# Shaping a minibinder for an actinomycete Clp protease

How can a small protein grip a surface that mixes oily side chains with charges of both signs? This site on the Clp protease of Actinomycetes has to be covered without stranding polar groups or crowding like charges together. The binder has 67 residues and approaches it with two helices. Every structure and outcome here comes from computational prediction, with nothing measured at the bench.

The target, possibly a single domain of the protein: MRSVIERAAEEAQEAGSRTIEAEHLLLAIAAADEDTTRELLAWAGLDHRAVGDALQREFEHSLGTAGVTAADQEVLRPRRGERRPSDAGTSAKLALERGMAAAGDKKDLRPAHILLGILELRAGTVPRALALAGVDRRELRARTQAAISDDGRQGPPEKPGKASR

The starting binder: GKAERIAALAKFTANVKTKTVEETQRQLEEAEAEGGEEETAEVAARLSDFKQLYEWLKDQLEELINS

Co-folded model of the target and the binder:
Amino acid sequence: MRSVIERAAEEAQEAGSRTIEAEHLLLAIAAADEDTTRELLAWAGLDHRAVGDALQREFEHSLGTAGVTAADQEVLRPRRGERRPSDAGTSAKLALERGMAAAGDKKDLRPAHILLGILELRAGTVPRALALAGVDRRELRARTQAAISDDGRQGPPEKPGKASR
Amino acid sequence: GKAERIAALAKFTANVKTKTVEETQRQLEEAEAEGGEEETAEVAARLSDFKQLYEWLKDQLEELINS
């Protein structure tokens, strides 16, 4: 079974990126056969293909704002890289740090925590792509937080845990 | 193959240690020297998170090796 990190490196290579970024982590989570994150993303209308489409629209929007035509955008589209990247870029570092903070302990870190960390990013490719796709990021973040609080529990919850950073 | 996957994950893990944990350690030292209590606490929390992430990555690598 490939970890989220391994899959994110593959996604980054496919995109021609020299670093693993938050969008590659998001694609990796969307590709994972993990029920919690699959259901959260599905609520938002997202699967791996839809995340890919949202990212492509963001790419086209950014270049279109700069005056680049659709035909030129396709010519300029980065090609699959020759090497799998092994460095986390800034957005991935932030997302992973926030995910670890949410888990509190390394043994509890799950793909949903990484998803939460991604959703906490307020600037960059992912929040722009989600906004263009019409995703309510605030609500998805809240649902992800709620799912994390209930993960692994079978007994009835007494009350939601107090929200903290 | 498996050997390639191990090498890639090991390199990523090492890069987190050398480029993220150690950089954040330097940032903590700078924050302590400048006297900002709130900044120092924030950097210390990030350092703790990155150290745990590094340990988690080592566990992921061990799991891959033993798979």
């Amino acid at each position: 079974m490939r970890s989220v990190i391994e899959r994110a490196a593959e996604e980054a290579q496919e995109a021609g990126s020299r670093t693993i970024e938050a969008e590659h982590l998001l694609l990796a989570i969307a590709a994972a056969d993990e029920d919690t994150t699959r259901e959260l993303l599905a609520w938002a209308g997202l699967d791996h293909r839809a995340v890919g489409d949202a990212l492509q629209r963001e790419f086209e929007h950014s270049l279109g704002t700069a005056g680049v035509t659709a035909a030129d955008q396709e010519v300029l589209r980065p090609r699959r890289g020759e090497r799998r990247p092994s460095d986390a870029g800034t957005s991935a570092k932030l997302a992973l740090e926030r995910g670890m903070a949410a888990a509190g302990d390394k043994k509890d870190l799950r793909p949903a925590h990484i998803l939460l960390g991604i959703l906490e990013l307020r600037a960059g490719t992912v929040p722009r792509a989600l906004a263009l796709a019409g995703v309510d990021r605030r609500e998805l973040r809240a649902r992800t937080q709620a799912a994390i609080s209930d993960d692994g529990r079978q007994g009835p919850p007494e009350k939601p845990g107090k929200a903290s950073r | 193959g498996k050997a390639e996957r191990i090498a890639a994950l090991a390199k990523f893990t090492a890069n987190v240690k050398t480029k993220t944990v150690e950089e954040t350690q330097r940032q903590l030292e700078e924050a302590e020297a400048e006297g900002g209590e709130e900044e120092t606490a924030e950097v210390a929390a990030r350092l703790s998170d990155f150290k745990q992430l590094y340990e988690w990555l080592k566990d992921q690598l061990e799991e891959l090796i033993n798979s």

The binder's first helix lies against the target's I5, I20 and the loop around S86, while its second runs past E97, M100 and K106. Each design is compared with the incumbent, the best one so far.

## 1. N15→I

Is binder mutation N15→I predicted to be better, worse or a tie? Far worse. In the first helix, N15 hydrogen-bonds to the target's S86, including its backbone, and to D87. Isoleucine's side chain cannot make such bonds, which probably explains why the variant has no reliably modelled binding position.

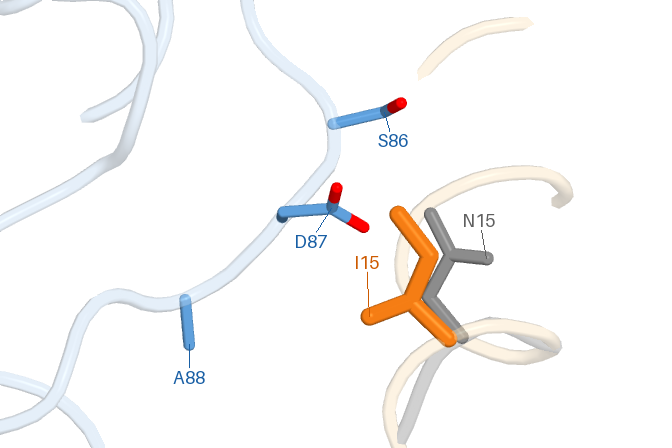
N15→I is overlaid on the starting pose near target S86, D87 and A88, with the old side chain gray, the new one orange and target residues blue. In every panel, a dashed line is a polar contact in that particular model; a bond that most other predictions lack is treated as absent in the text.

## 2. L64→K

Is the L64→K variant predicted to be the better binder? No, it is far worse, and its placement becomes uncertain. L64, near the end of the second helix, only grazes the target's E6. So faint a contact does not explain the loss; perhaps leucine supports the binder's own packing.

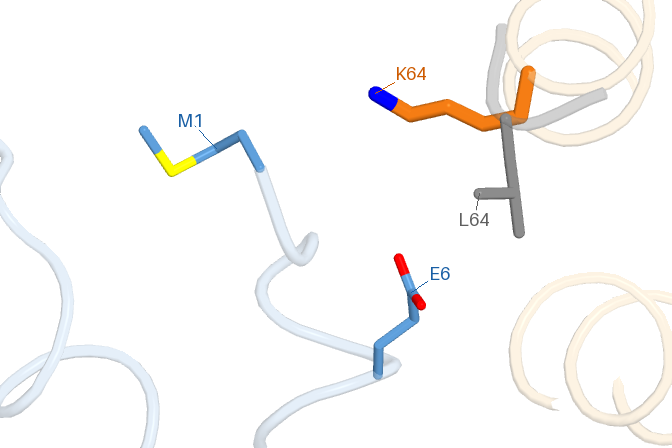
L64→K is overlaid on the starting pose near target M1 and E6.

## 3. K11→E

Does K11→E weaken the predicted interaction? No, the interaction tightens, and this design becomes the incumbent. Lysine in the first helix simply rests against the target's S86. Glutamate keeps that contact, adds a hydrogen bond to S86 and forms a salt bridge with the target's R83. An arginine-bearing loop plausibly makes a poor neighbor for lysine.

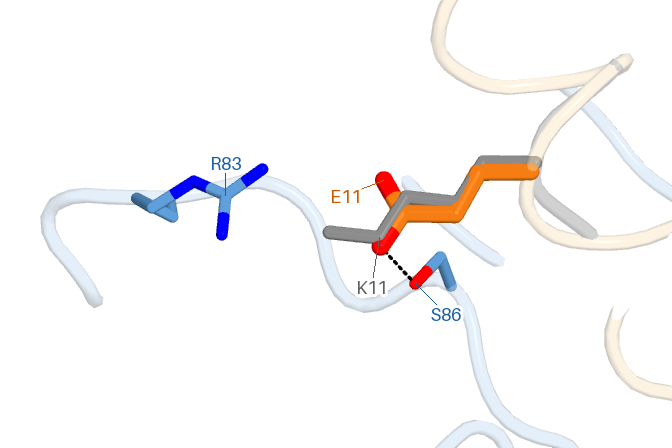
K11→E is shown with target R83 and S86.

## 4. A8→W

Can A8→W be expected to benefit engagement of the target? Yes, and it joins E11 in the incumbent. Alanine in the first helix hardly reaches the target's R84. Tryptophan nestles against target I5, E6, A9, I20, R84 and S86 and hydrogen-bonds to the backbone of P85. The large ring seems to fill vacant space while satisfying its polar NH.

Contacts shift elsewhere too: the binder's R46 meets target E97, while its L9 leaves target I5.

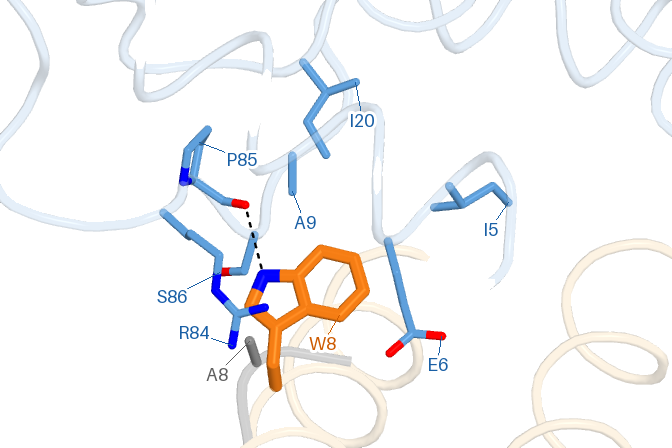
A8→W is shown with target I5, E6, A9, I20, R84, P85 and S86.

## 5. E11→L

With E11→L, does predicted binding drop? No, it holds steady, and the incumbent stays. Leucine still leans on the target's S86 but gives up the hydrogen bond. The bridge to target R83 is already absent from the incumbent, so the earlier gain may owe more to removing lysine than to any bond from glutamate.

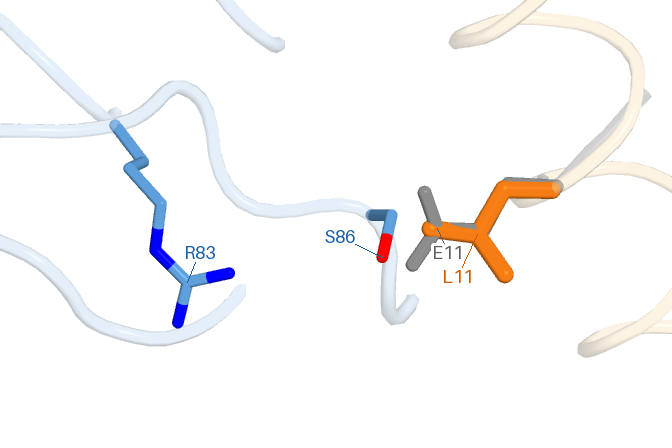
E11→L is shown with target R83 and S86.

## 6. E11→D

E11→D: keep or toss, going by predicted binding? Either would do, so E11 remains. The shorter aspartate loses the hydrogen bond and only brushes the target's S86, further evidence that close contact here is optional.

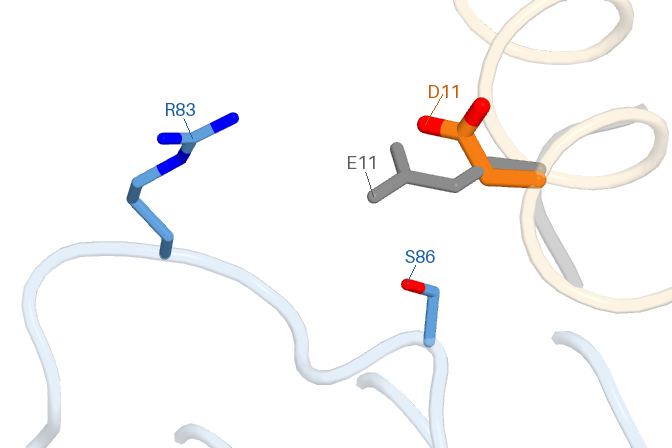
E11→D is shown with target R83 and S86.

## 7. A33→E

Does the prediction tag A33→E as better, worse or a tie? A tie, leaving the incumbent in place. Neither residue at this first-helix position makes lasting contact with the target, so the added charge apparently has little to act on.

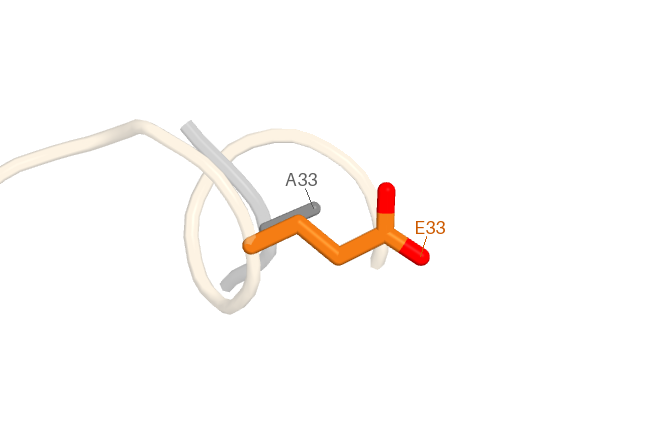
A33→E is shown with no target residue close enough to draw.

## 8. D49→N

Is the D49→N variant predicted to bind better? Yes, and it becomes the incumbent, retaining W8 and E11. In the second helix, D49 lies against the target's E97, M100 and A101, putting two negative charges close together. Asparagine preserves that fit and hydrogen-bonds to E97, so a likely repulsion becomes an attraction. Nearby, the binder's Q52 gains hydrogen bonds to the backbone of target G104 and K106.

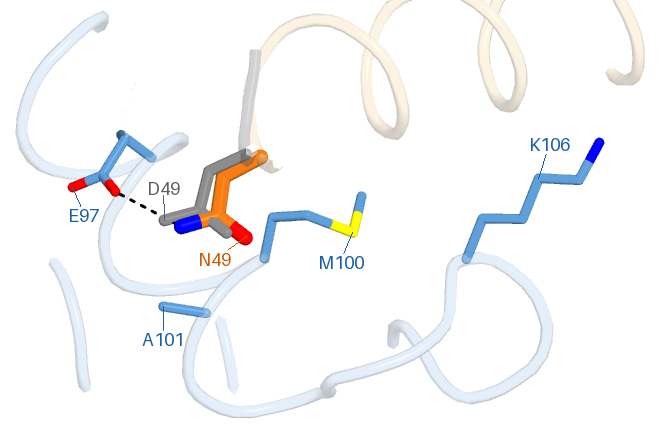
D49→N is shown with target E97, M100, A101 and K106.

## 9. F12→W

Does F12→W weaken the modelled interaction? Yes, it does, so F12 stays. Both rings sit in the first helix against the target's I5, I20, S86 and A88, and the contacts therefore leave the loss unexplained. One possibility is that a space suited to phenylalanine is too cramped for tryptophan.

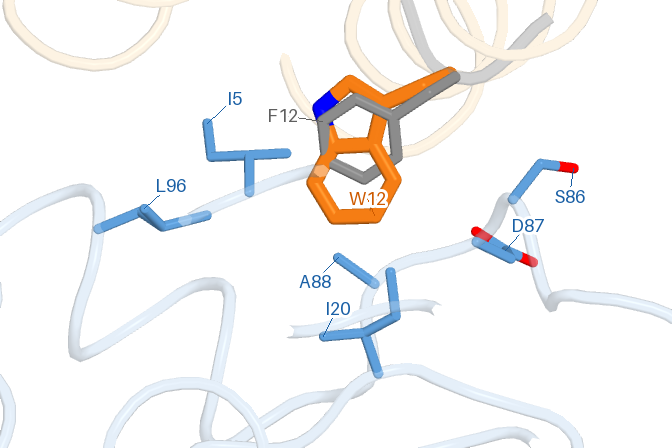
F12→W is shown with target I5, I20, S86, D87, A88 and L96.

## 10. E4→L

Can E4→L be regarded as beneficial to predicted binding? No, it is inconsequential and is not adopted. E4, near the start of the first helix, forms a salt bridge with the target's R84, whereas leucine finds no regular partner. Salt bridges at an interface's edge often add little because water competes for both charges.

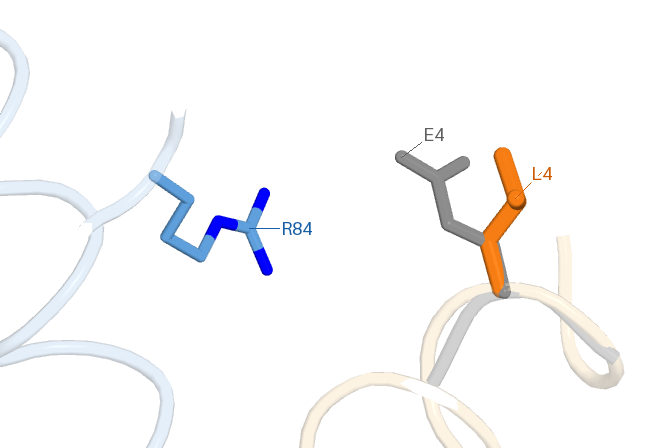
E4→L is shown with target R84.

## 11. E4→S

Does computed binding fall with E4→S? No, it stays level, and the incumbent keeps E4. Serine replaces the salt bridge with side-chain and backbone hydrogen bonds to the target's R84. Acidic, oily and small polar residues thus fare alike here.

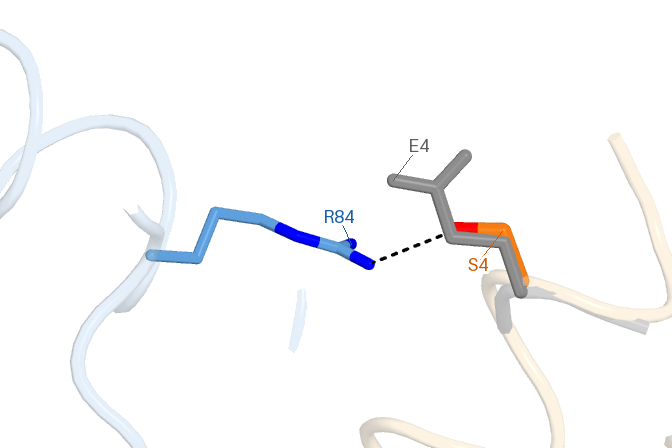
E4→S is shown with target R84.

## 12. R46→P

Do the predictions say to keep or toss R46→P? Toss it; binding worsens greatly. Arginine in the second helix rests on the target's E97, which proline scarcely reaches. In the other helix, the binder's N15 and K19 lose contacts with target D87, and its T20 leaves target K93. Proline lacks the backbone NH that a helix needs, so these distant losses suggest a distorted binder.

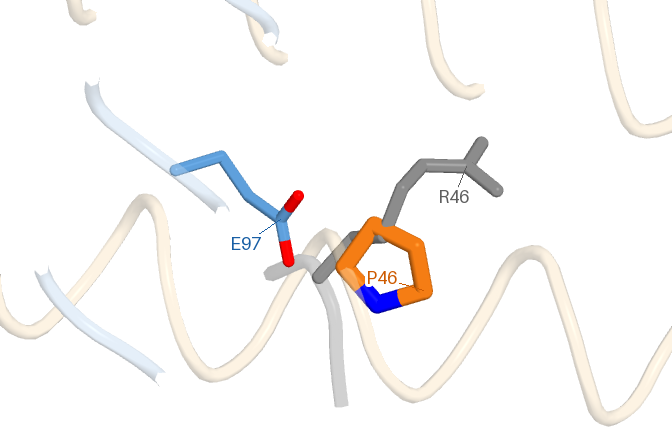
R46→P is shown with target E97.

## 13. L64→E

Is L64→E computed to be better, worse or a tie? Worse, so leucine stays. In this incumbent L64 lies against the target's R2. Glutamate makes no stable target contact despite its complementary charge, and the binder's L9 also loses R2. Since both charges fare badly at position 64, hydrophobic packing is probably what matters.

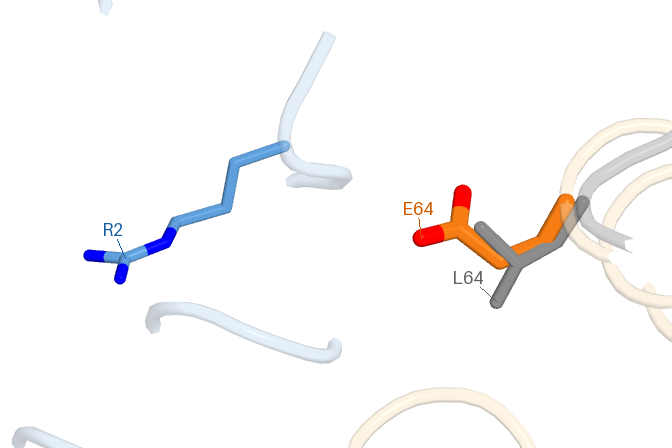
L64→E is shown with target R2.

## 14. Q52→L

Is the Q52→L variant predicted to outdo the incumbent? No, they are comparable, and Q52 remains. In the second helix, glutamine touches the target's M100 and D105 and hydrogen-bonds to the backbone of G104 and K106. Leucine retains only M100, and the binder's N49 loses its contacts with target E97 and M100. These polar bonds appear dispensable.

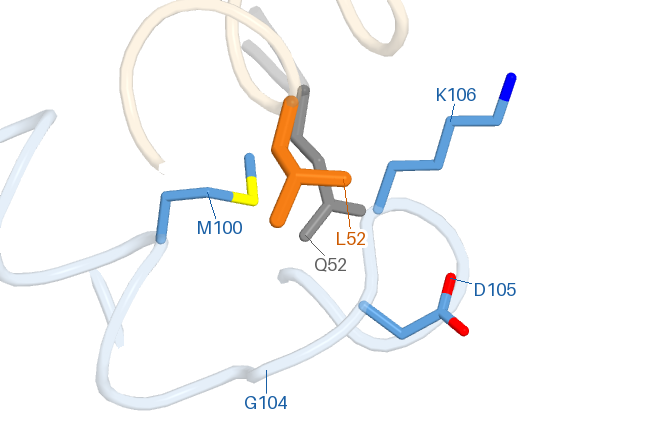
Q52→L is shown with target M100, G104, D105 and K106.

## 15. Q52→G

Does Q52→G loosen the predicted interaction? No, it is essentially unaffected, and the incumbent stands. Glycine barely approaches the target's M100, and the binder's E55 and W56 slip off target K106. Even removing the side chain costs nothing evident, suggesting that position 52 contributes little overall.

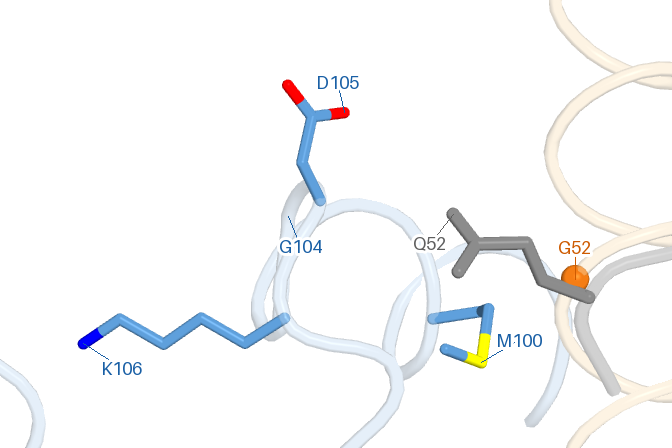
Q52→G is shown with target M100, G104, D105 and K106.

## 16. Q52→M

Can Q52→M be expected to help engagement? No, it makes no real difference and is set aside. Methionine lies along the target's M100, G104 and D105 without glutamine's hydrogen bonds. The binder's R46 gains a salt bridge to target E97, while its N49 again lets go of that residue. The benefit of D49→N may therefore come mainly from removing the negative charge.

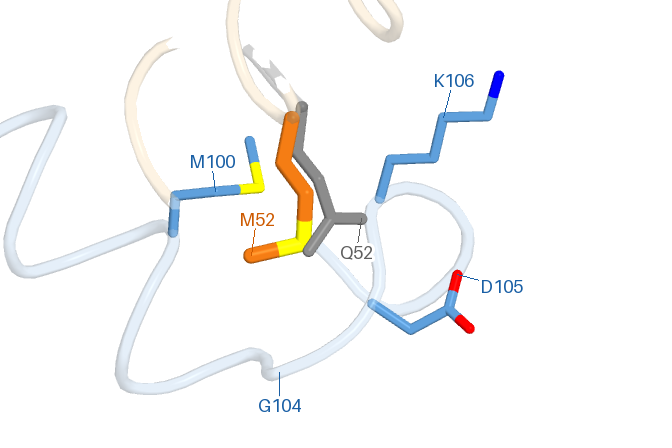
Q52→M is shown with target M100, G104, D105 and K106.

## 17. R46→K

Does R46→K lower predicted binding? No, it holds steady, and R46 is retained. Lysine rests on the target's E97 as arginine does. Both are long, positive and comfortable in helices, consistent with proline's problem being one of backbone shape.

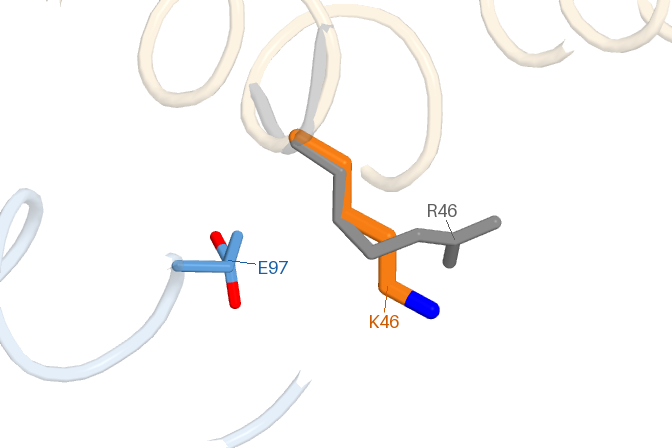
R46→K is shown with target E97.

## 18. Q52→D

Q52→D: keep or toss, on modelled binding? Either; the incumbent stays. Aspartate keeps contact with the target's M100 and trades glutamine's hydrogen bonds for a salt bridge to target K107, while the binder's E55 and W56 lose their packing against target K106. The new charge pair brings no net gain at this tolerant position.

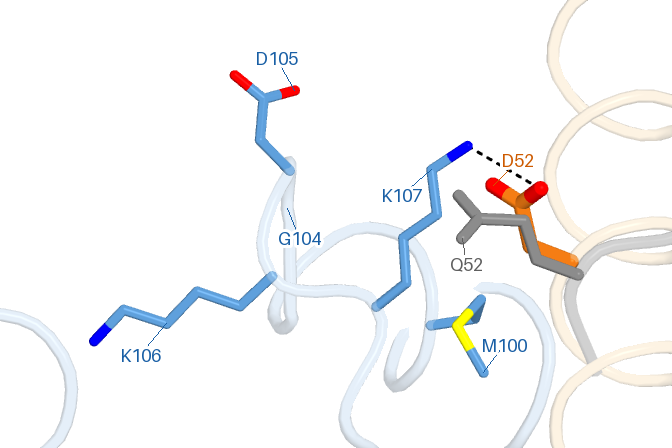
Q52→D is shown with target M100, G104, D105, K106 and K107.

## 19. F50→E

Is F50→E predicted to be better, worse or a tie? A tie, so F50 stays. Phenylalanine in the second helix contacts the target's K93 and E97, whereas glutamate touches only E97. An acid there might seem unfavorable, and the contacts do not explain why it is tolerated.

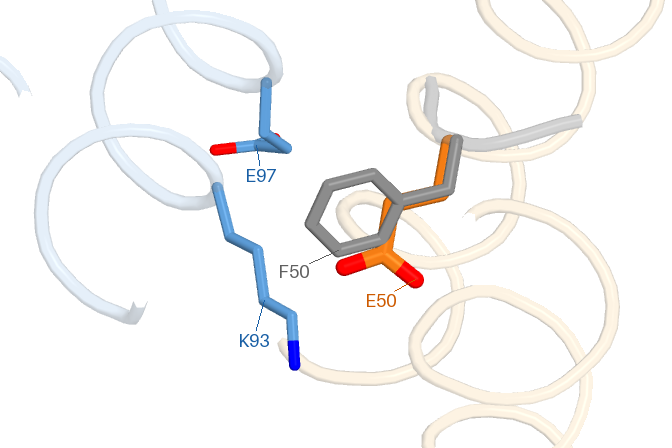
F50→E is shown with target K93 and E97.

## The resulting design

The best design carries A8→W/K11→E/D49→N. It is predicted to bind far better than the start, with a confidently modelled interface.

Its sequence: GKAERIAWLAEFTANVKTKTVEETQRQLEEAEAEGGEEETAEVAARLSNFKQLYEWLKDQLEELINS

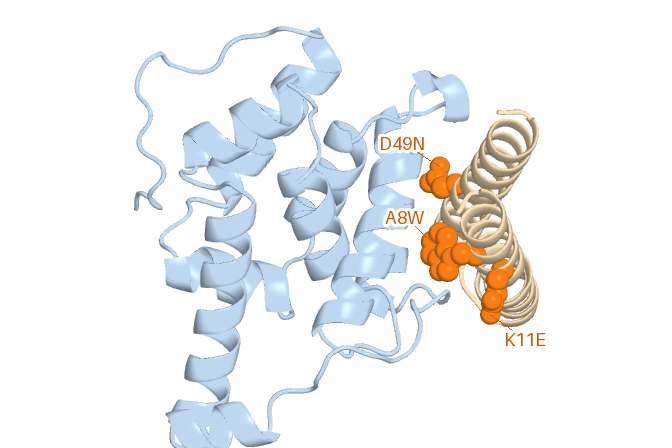
The final complex shows the target in pale blue, the binder in pale orange and the side chains changed from the start as orange spheres.

## What this target wants

On the binder's first helix, the predictions favor tryptophan at position 8 and phenylalanine at 12, covering the target's I5, I20 and S86. They also favor asparagine at 15, hydrogen-bonding to target S86 and D87. Position 11 prefers glutamate to lysine, with leucine and aspartate doing about as well as glutamate.

On the second helix, they favor neutral asparagine at 49 beside target E97, arginine or lysine at 46, and leucine at 64. The binder's L53 and W56 cover target L96, M100 and L109 between them, but their importance is untested. Binder positions 4, 33, 50 and 52 tolerate every substitution tried.

The predictions argue against isoleucine at 15, a larger ring at 12, proline at 46, aspartate at 49 and either charge at 64. Filling empty space and removing unfavorable charges appear to pay more than adding peripheral salt bridges.